# A nanobody interface on a DUF4833 protein from Perkinsus olseni

The target is a DUF4833 domain-containing protein from Perkinsus olseni, and the binder is a nanobody. The site poses a mixed chemical problem. Oily and aromatic side chains lie close to acidic and basic ones, on helices, strands and loops together. A binder has to cover the greasy surface and still give the charged and polar groups suitable partners. The structures and binding effects described here are all computed predictions; none has been measured in a laboratory.

Both chains are numbered sequentially from their first residue.

Target sequence: MSALKVFEAAPDATGFDNSQPVSLHNMIPAPYDSPALISRQQRLYDQNAMVFIITRNKNDNTVCYRAKFSSPGVFDKEQPIEAYWMDFVKYKDPEMSEEKCRSDLIWIEKKMAYGISATPTSTPNRLKLHLVALPSRDVFLTVDKDGRPRAETQYKGKTVYLLRIYVEAKENLIGVPTVKWVNVHCLDPETGREIVEKIKP

Starting nanobody: EVQLVESGGGLVQAGESLRLSCAASGSIRVWELAGWYRQPPGKQREGVAAINERGSTVYAESVKGRFAISKANAKNTVYLQMNSLRPEDTAVYYCKVQFGKDSYWGQGTQVTVSS

Backbone model:
Amino acid sequence: MSALKVFEAAPDATGFDNSQPVSLHNMIPAPYDSPALISRQQRLYDQNAMVFIITRNKNDNTVCYRAKFSSPGVFDKEQPIEAYWMDFVKYKDPEMSEEKCRSDLIWIEKKMAYGISATPTSTPNRLKLHLVALPSRDVFLTVDKDGRPRAETQYKGKTVYLLRIYVEAKENLIGVPTVKWVNVHCLDPETGREIVEKIKP
Amino acid sequence: EVQLVESGGGLVQAGESLRLSCAASGSIRVWELAGWYRQPPGKQREGVAAINERGSTVYAESVKGRFAISKANAKNTVYLQMNSLRPEDTAVYYCKVQFGKDSYWGQGTQVTVSS
Repeated sequence: MSALKVFEAAPDATGFDNSQPVSLHNMIPAPYDSPALISRQQRLYDQNAMVFIITRNKNDNTVCYRAKFSSPGVFDKEQPIEAYWMDFVKYKDPEMSEEKCRSDLIWIEKKMAYGISATPTSTPNRLKLHLVALPSRDVFLTVDKDGRPRAETQYKGKTVYLLRIYVEAKENLIGVPTVKWVNVHCLDPETGREIVEKIKP
Repeated sequence: EVQLVESGGGLVQAGESLRLSCAASGSIRVWELAGWYRQPPGKQREGVAAINERGSTVYAESVKGRFAISKANAKNTVYLQMNSLRPEDTAVYYCKVQFGKDSYWGQGTQVTVSS
């Protein structure tokens, strides 16, 4: 029986305002996150188009999921969301520009690990995301009242915003790599608190 | 330090089969993807097949239905079964394992398919 553990971030997030950039200050740290890595990840979210990221244990490389718009508040019809690497292992200087750190996913990575696609729903400008990293989870790309793109999903009947997926993998006793669990970090827009949901694959 | 060793290559006739093996050794701690790539004579390296931790597989269109990737977790080994081989499958075949952006490549094994 897979174990699902959930815990909330620290309760100091009061008076949350959806018009503000998403803050990672209250994120529940994943194992191995350094303060420098958290700071770099926060700067990714300071950009209004960033929707969520994928991170993992013992490797600072980050996959970013960025919304693309054809006009203010309207998702691009051909590619409403893109996925790419931020190579924080090669570019350790925290002042390195995002353009230098960014690189494309190759086709196998798109198909087997980090790819994303979107299909229309009956609601204009609301798209169902198909995320290879979390294929069983219903996630919808939307725009909030302030024009910020959000990845909406459900947690115990509440609409929450997906912020980060943390993959933790380790070797078994004979050295064969395994994925042990995925931590799904979401923001509850009503309370401003982070919700972390641990899922066993 | 990760070391990958491919084996199972050789010279075969069209229509025959080969099984390639990729054994990982050294201090492999974690990988998310394992796969096979090939470099035909005079061409760029191209992806052939991949398998993830969940056991899901993907294939290039040119090999789908003829090649099968699998893994033996107890042996830390990835296999490529190549059936119904064609002269255009002639290439150096490389094993790759990947965690995050970090990739580790084998030395390559030659597969030659004569008509």

## The starting contacts

In the starting model, CDR1 places Glu32 in a salt bridge with the target's Arg56 and a hydrogen bond to its Tyr114, while Leu33 packs on the target's Ile108, Glu109 and Met112. In CDR2, Ala50 rests on Ile108, and Asn52 hydrogen-bonds to the backbone of Met112. In CDR3, Gln98 bonds to Glu109, Phe99 packs on Arg56, and Lys101 lies against Asn61, Trp85 and Asp87.

## CDR1 and CDR2 near Met112

The first step pairs I28T in CDR1 with T57H in CDR2. Ile28 only grazes the target's Glu171, and Thr57 only grazes its Met112. Predicted binding is sharply reduced, and the start remains the current lead. The model no longer places the binder reliably, so there are no new contacts to read, and such light old ones do not explain the size of the fall.

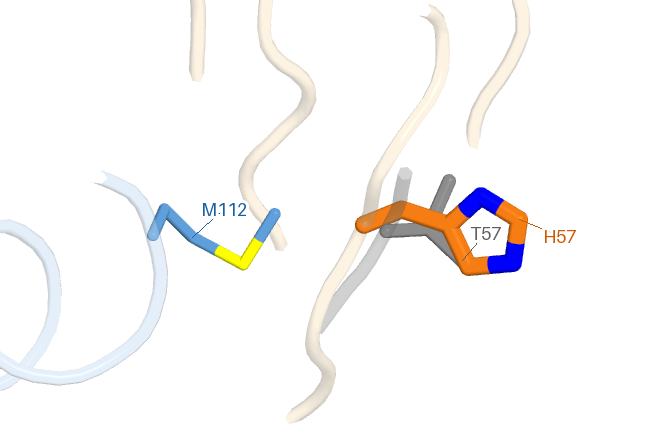
Close-up of T57H laid onto the earlier design's pose, with the target's Met112; the old side chain is gray, the new one orange and the target blue. Dashes in these pictures mark polar contacts in a single prediction; a bond that most other predictions lack is treated as absent in the text.

The next step joins T57R to V58A. Thr57 is again at the edge of Met112, while Val58 packs on the target's Trp107, Lys111 and Met112. Predicted affinity rises, and the pair becomes the current lead. Arg57 still only skims Met112, and Ala58 keeps Lys111 and Met112 but gives up Trp107. Trp31 and Gln98 also lose packing, so the contacts do not account for the gain.

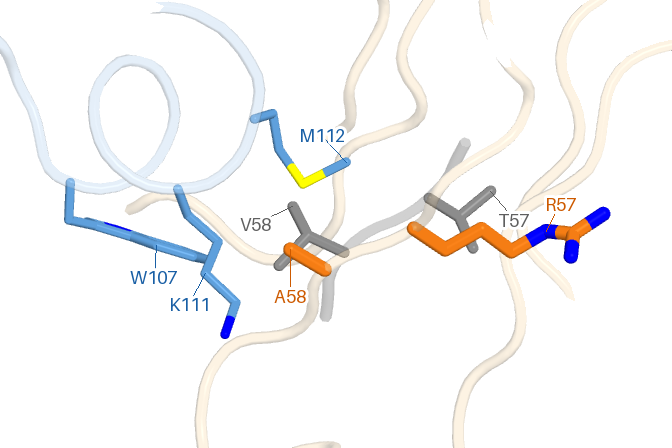
Close-up of T57R and V58A beside the target's Trp107, Lys111 and Met112.

## CDR3 beside Arg56 and Glu109

E53R/F99D changes a CDR2 residue with no steady contact and a CDR3 phenylalanine that packs on the target's Arg56 and Ala169. Computed binding goes down by a wide margin, and the mutations are dropped. No dependable pose remains. Aspartate probably cannot replace the apolar surface of Phe99, though E53R may share the blame.

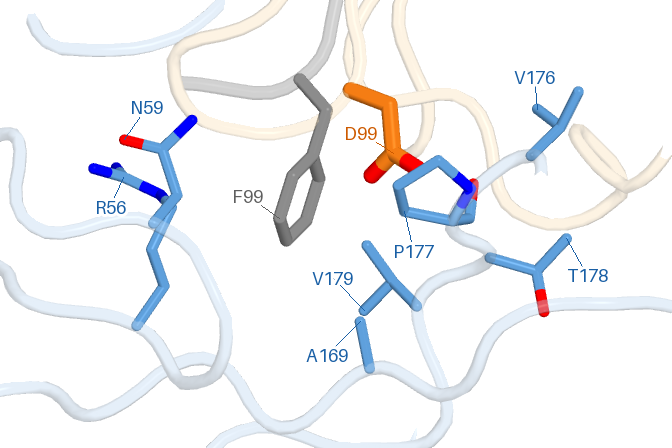
Close-up of F99D laid onto the earlier design's pose, with target residues including Arg56, Ala169, Pro177 and Val179.

Q98Y stands alone. Gln98 hydrogen-bonds to the target's Glu109. The mutation is predicted to be very harmful, and the current lead keeps Gln98. The binder's placement becomes unreliable. Tyrosine can also hydrogen-bond, so its greater bulk is a likelier problem than lost polarity.

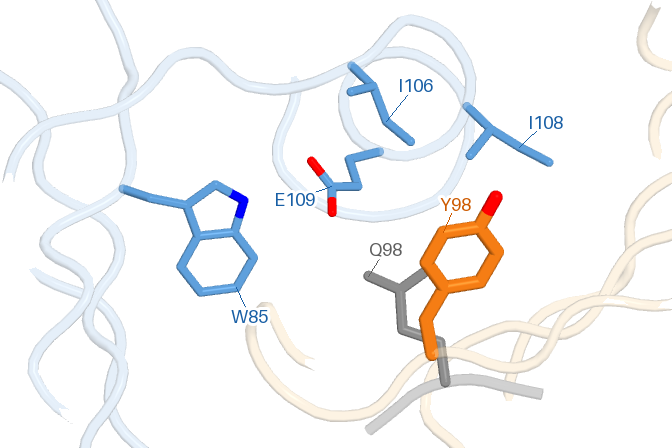
Close-up of Q98Y with the target's Trp85, Ile106, Ile108 and Glu109.

## CDR2 at Val132 and CDR3 at Asp87

W31V/R54I alters Trp31, which has no steady contact in the current lead, and Arg54, which hydrogen-bonds to the backbone of the target's Val132. Predicted affinity falls heavily, so neither mutation is kept. The model settles on no trustworthy pose. Isoleucine cannot make the hydrogen bond that Arg54 makes, which may explain part of the loss.

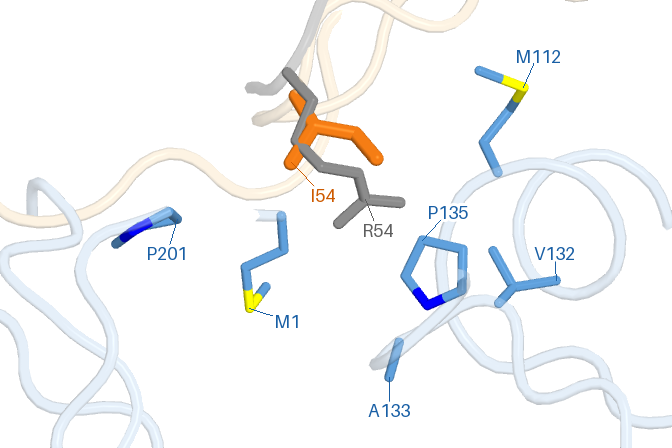
Close-up of R54I laid onto the earlier design's pose, with target residues including Met112, Val132, Ala133 and Pro135.

K101R swaps one basic residue for another where Lys101 packs on the target's Asn61, Trp85 and Asp87. Predicted binding is greatly reduced, and the lysine stays. Yet Arg101 holds all three contacts and adds a salt bridge to Asp87. Leu33 loses Glu109, but other binder residues gain packing, so the contact list does not explain the drop.

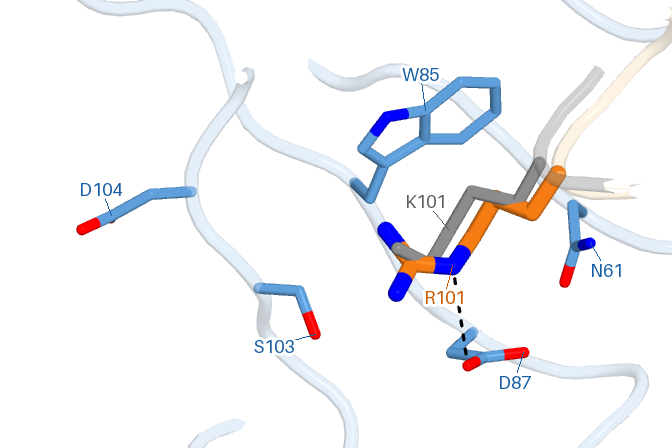
Close-up of K101R with the target's Asn61, Trp85, Asp87, Ser103 and Asp104.

## The CDR1 tip and the CDR2 rim

V30G/R57T removes the side chain of Val30, which packs on the target's Thr178, and returns position 57 to threonine. The pair is predicted to be strongly harmful and is not carried forward. Gly30 makes a backbone-to-backbone hydrogen bond with the target's Val179, while Thr57 merely brushes Met112. Glycine has no side chain with which to replace valine's packing, a possible reason, but the loss of Arg57 is not separated from it.

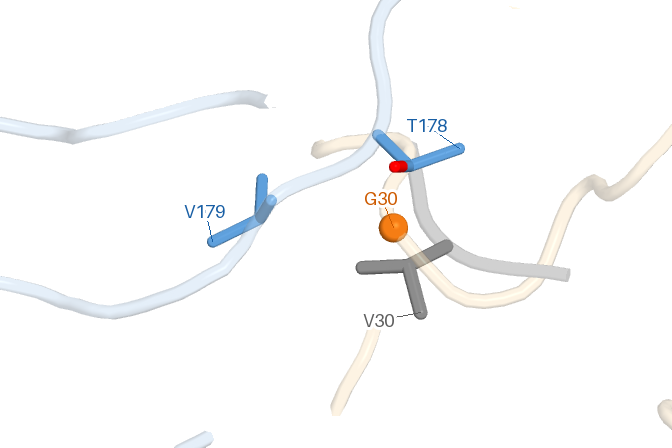
Close-up of V30G with the target's Thr178 and Val179.

E53S/A58L follows. Glu53 has no steady partner, and Ala58 packs on the target's Lys111 and Met112. Computed binding drops far below that of the current lead, which is unchanged. Leu58 recovers Trp107, and Val30 and Trp31 both gain Pro177, while Phe99 loses Ala169. The model shows more contact overall but a much poorer result, and the contacts do not say why.

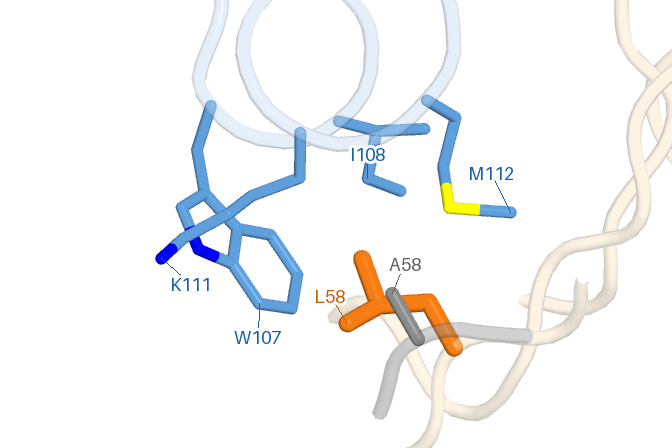
Close-up of A58L with the target's Trp107, Ile108, Lys111 and Met112.

R57K/K101R makes two swaps between basic residues, one at the edge of Met112 and one on Asn61, Trp85 and Asp87. Predicted affinity is much lower, and both mutations are set aside. The pose shifts. Lys57 still grazes Met112, while Arg101 loses Asp87 and hydrogen-bonds to the target's Ser103. Charge is conserved at both positions, so charge alone is evidently not enough.

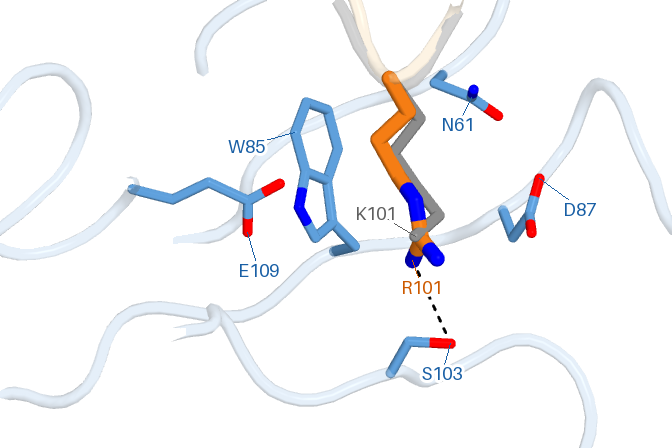
Close-up of K101R, from the pair with R57K, beside the target's Asn61, Trp85, Asp87, Ser103 and Glu109.

A50S/S56F changes Ala50, which packs on the target's Ile108, and Ser56, which lightly meets Met112. The pair is predicted to be very damaging, and the current lead stands. No reliable pose is left to inspect. A polar serine against oily Ile108 may be part of the cause, but the bulk of Phe56 cannot be excluded.

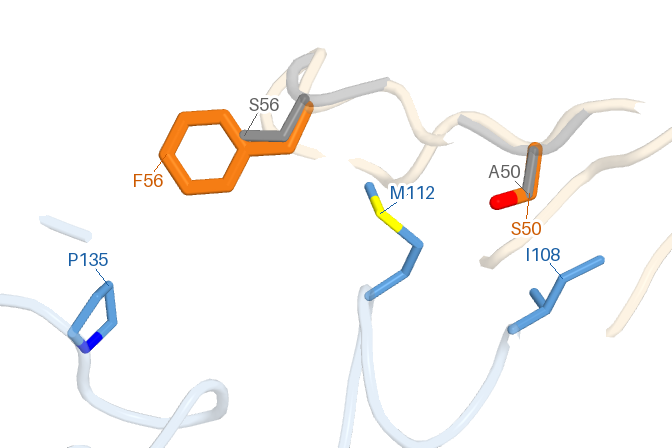
Close-up of A50S and S56F laid onto the earlier design's pose, with the target's Ile108, Met112 and Pro135.

E53Y/Q98K again touches position 53, without a steady contact, and Gln98, bonded to the target's Glu109. Predicted binding is severely reduced, and the pair is discarded. The binder cannot be placed with confidence. Lysine's positive charge might seem to suit Glu109, so the result remains unexplained.

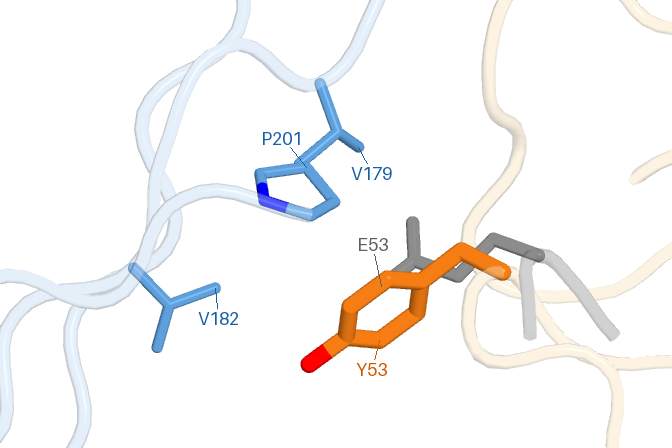
Close-up of E53Y with the target's Val179, Val182 and Pro201.

## The middle of CDR3

G100F puts a large aromatic side chain where Gly100 just reaches the target's Arg56, Trp85 and Tyr114. Predicted binding is improved, and the mutation joins the current lead. The pose shifts, and Phe100 packs on Ile54, Thr55, Arg56, Asn59, Asn61, Val63, Trp85 and Tyr114. Gln98 also packs on Glu109 again. The likely reason is the broad aromatic surface that glycine lacks.

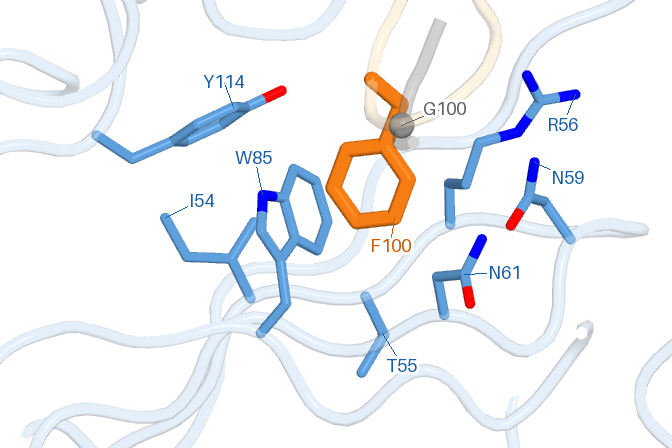
Close-up of G100F with target residues including Ile54, Arg56, Asn61, Trp85 and Tyr114.

## The target's N-terminal residues

E32D/E53S shortens an acid that hydrogen-bonds to the target's Tyr114 and replaces Glu53, which now skims the target's Ser2. The pair is predicted to be helpful and becomes the current lead. Asp32 keeps Tyr114, hydrogen-bonds to the backbone of Ala3 and Leu4, and packs on Leu4. Ser53 hydrogen-bonds to Ser2, and framework Val2 gains contacts at Ile174, Gly175 and Val176. The added polar partners probably help, but the two mutations are not separated.

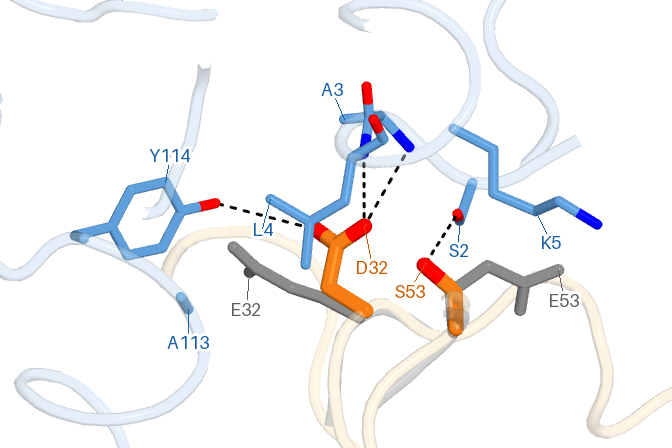
Close-up of E32D and E53S with the target's Ser2, Ala3, Leu4, Lys5, Ala113 and Tyr114.

## CDR1 and CDR2 over the helix

A58I enlarges the alanine that packs on the target's Lys111 and Met112. Predicted affinity is essentially unchanged, and the current lead keeps Ala58. Ile58 adds Trp107, as does nearby Ala60, and the binder's Lys64 is no longer close to the like-charged Lys111. The extra packing appears to bring no net benefit.

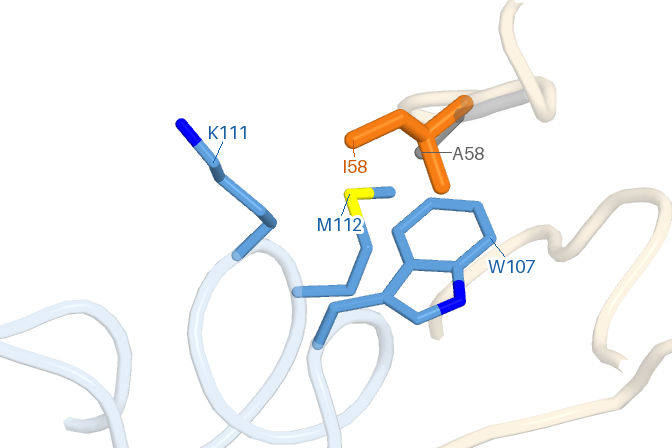
Close-up of A58I with the target's Trp107, Lys111 and Met112.

G26L/L33T adds bulk at Gly26, which grazes the target's Ile174 and Val176, and trims Leu33, which packs on Ile108, Glu109, Met112 and Ala113. Computed binding falls by a large amount, and neither mutation is retained. Leu26 does pack on Ile174 and Val176, but Thr33 keeps only Met112, and Val2 loses its bond to Ile174. The smaller, more polar threonine probably covers the oily helix less well, although G26L may contribute.

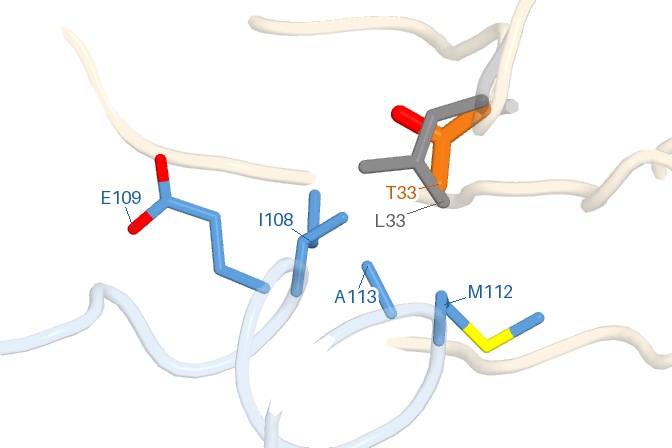
Close-up of L33T with the target's Ile108, Glu109, Met112 and Ala113.

L33W/R54K enlarges that same leucine and replaces Arg54, which forms a salt bridge with the target's Glu8, hydrogen-bonds to the backbone of Leu4, Val132 and Ala133, and packs on Pro135. The pair is predicted to be highly unfavorable, so the current lead is untouched. The pose shifts. Trp33 retains only Ile108 and Met112, and Lys54 just grazes Pro135. Lysine keeps the charge but not the arginine's polar contacts, a plausible cause that L33W leaves unproven.

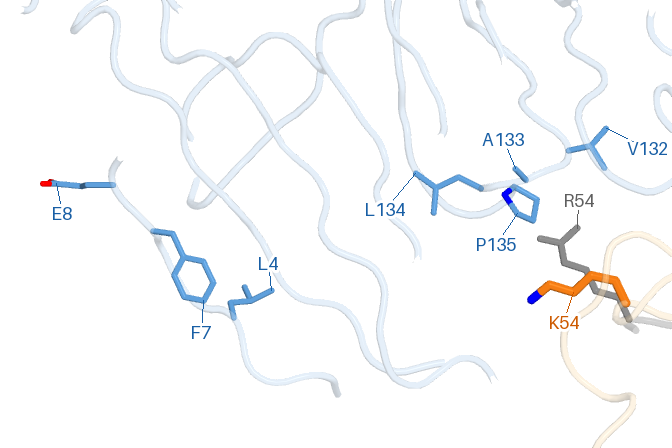
Close-up of R54K with target residues including Leu4, Glu8, Val132, Ala133 and Pro135.

## CDR3 between Ala3 and Trp85

F99Y/K101R adds a hydroxyl to Phe99, which packs on the target's Ala3, Arg56, Ala169, Pro177 and Val179, and alters Lys101, which packs on Asn61 and Trp85. Predicted binding is reduced, plainly though less drastically than in many steps, and the pair is rejected. Tyr99 loses Ala3 and Val179, while Arg101 gains salt bridges to Asp87 and Glu109. The more polar tyrosine may suit this largely apolar patch less well, but K101R is a second possible cause.

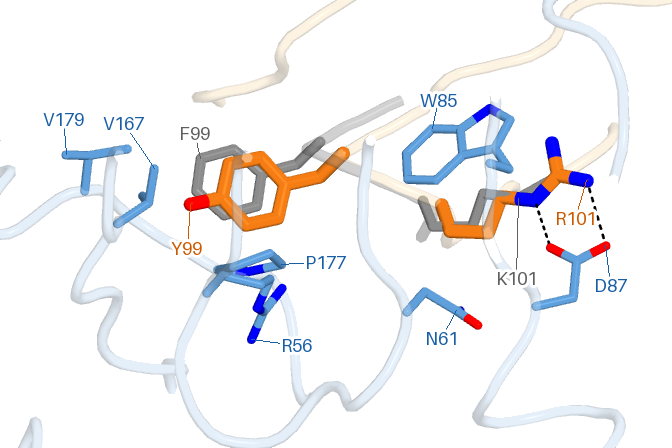
Close-up of F99Y and K101R with target residues including Arg56, Asn61, Trp85, Asp87 and Pro177.

## The final design

The best design overall is the lead set by E32D/E53S, which also carries T57R, V58A and G100F. Its predicted binding is far better than that of the start.

Final nanobody: EVQLVESGGGLVQAGESLRLSCAASGSIRVWDLAGWYRQPPGKQREGVAAINSRGSRAYAESVKGRFAISKANAKNTVYLQMNSLRPEDTAVYYCKVQFFKDSYWGQGTQVTVSS

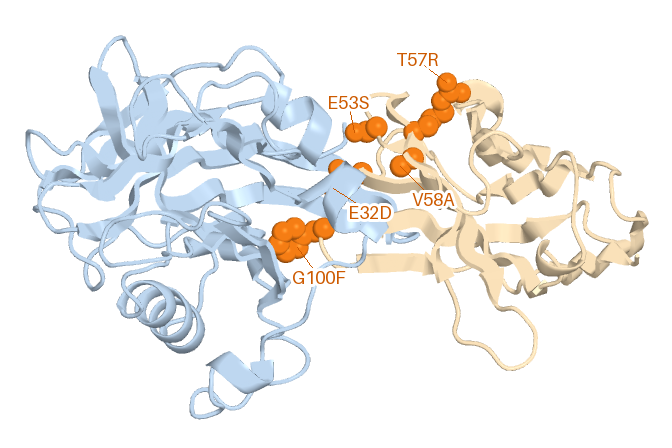
The whole final complex, with the target pale blue, the binder pale orange and the side chains that differ from the start as orange spheres.

## What this target wants from a binder

The predictions favor a large aromatic at position 100, over the target's Arg56, Trp85 and Tyr114; G100F is the clearest lesson because it is tested alone. Beside it, they favor keeping Lys101, since arginine fares worse alone and in both pairs, even where it gains salt bridges. Gln98 also looks worth keeping opposite Glu109: tyrosine fails alone, and lysine fails in a pair.

Other preferences are less certain because the mutations come in pairs. Leu33 and Ala50 appear to suit the oily helix around Ile108, and Phe99 the patch around Ala169 and Pro177. Arg54 seems valuable for its polar contacts, which neither isoleucine nor lysine reproduces. Arg57 belongs to every improved lead, yet its slight contact does not explain why. At position 58 a small alanine is enough; isoleucine adds packing without predicted benefit.

Near the target's first residues, the predictions favor a short acid at 32 with a small polar residue at 53, though E53S fails when paired with A58L. What to avoid is trading away apolar cover on the helix, or assuming that an added salt bridge or a longer contact list means better predicted binding.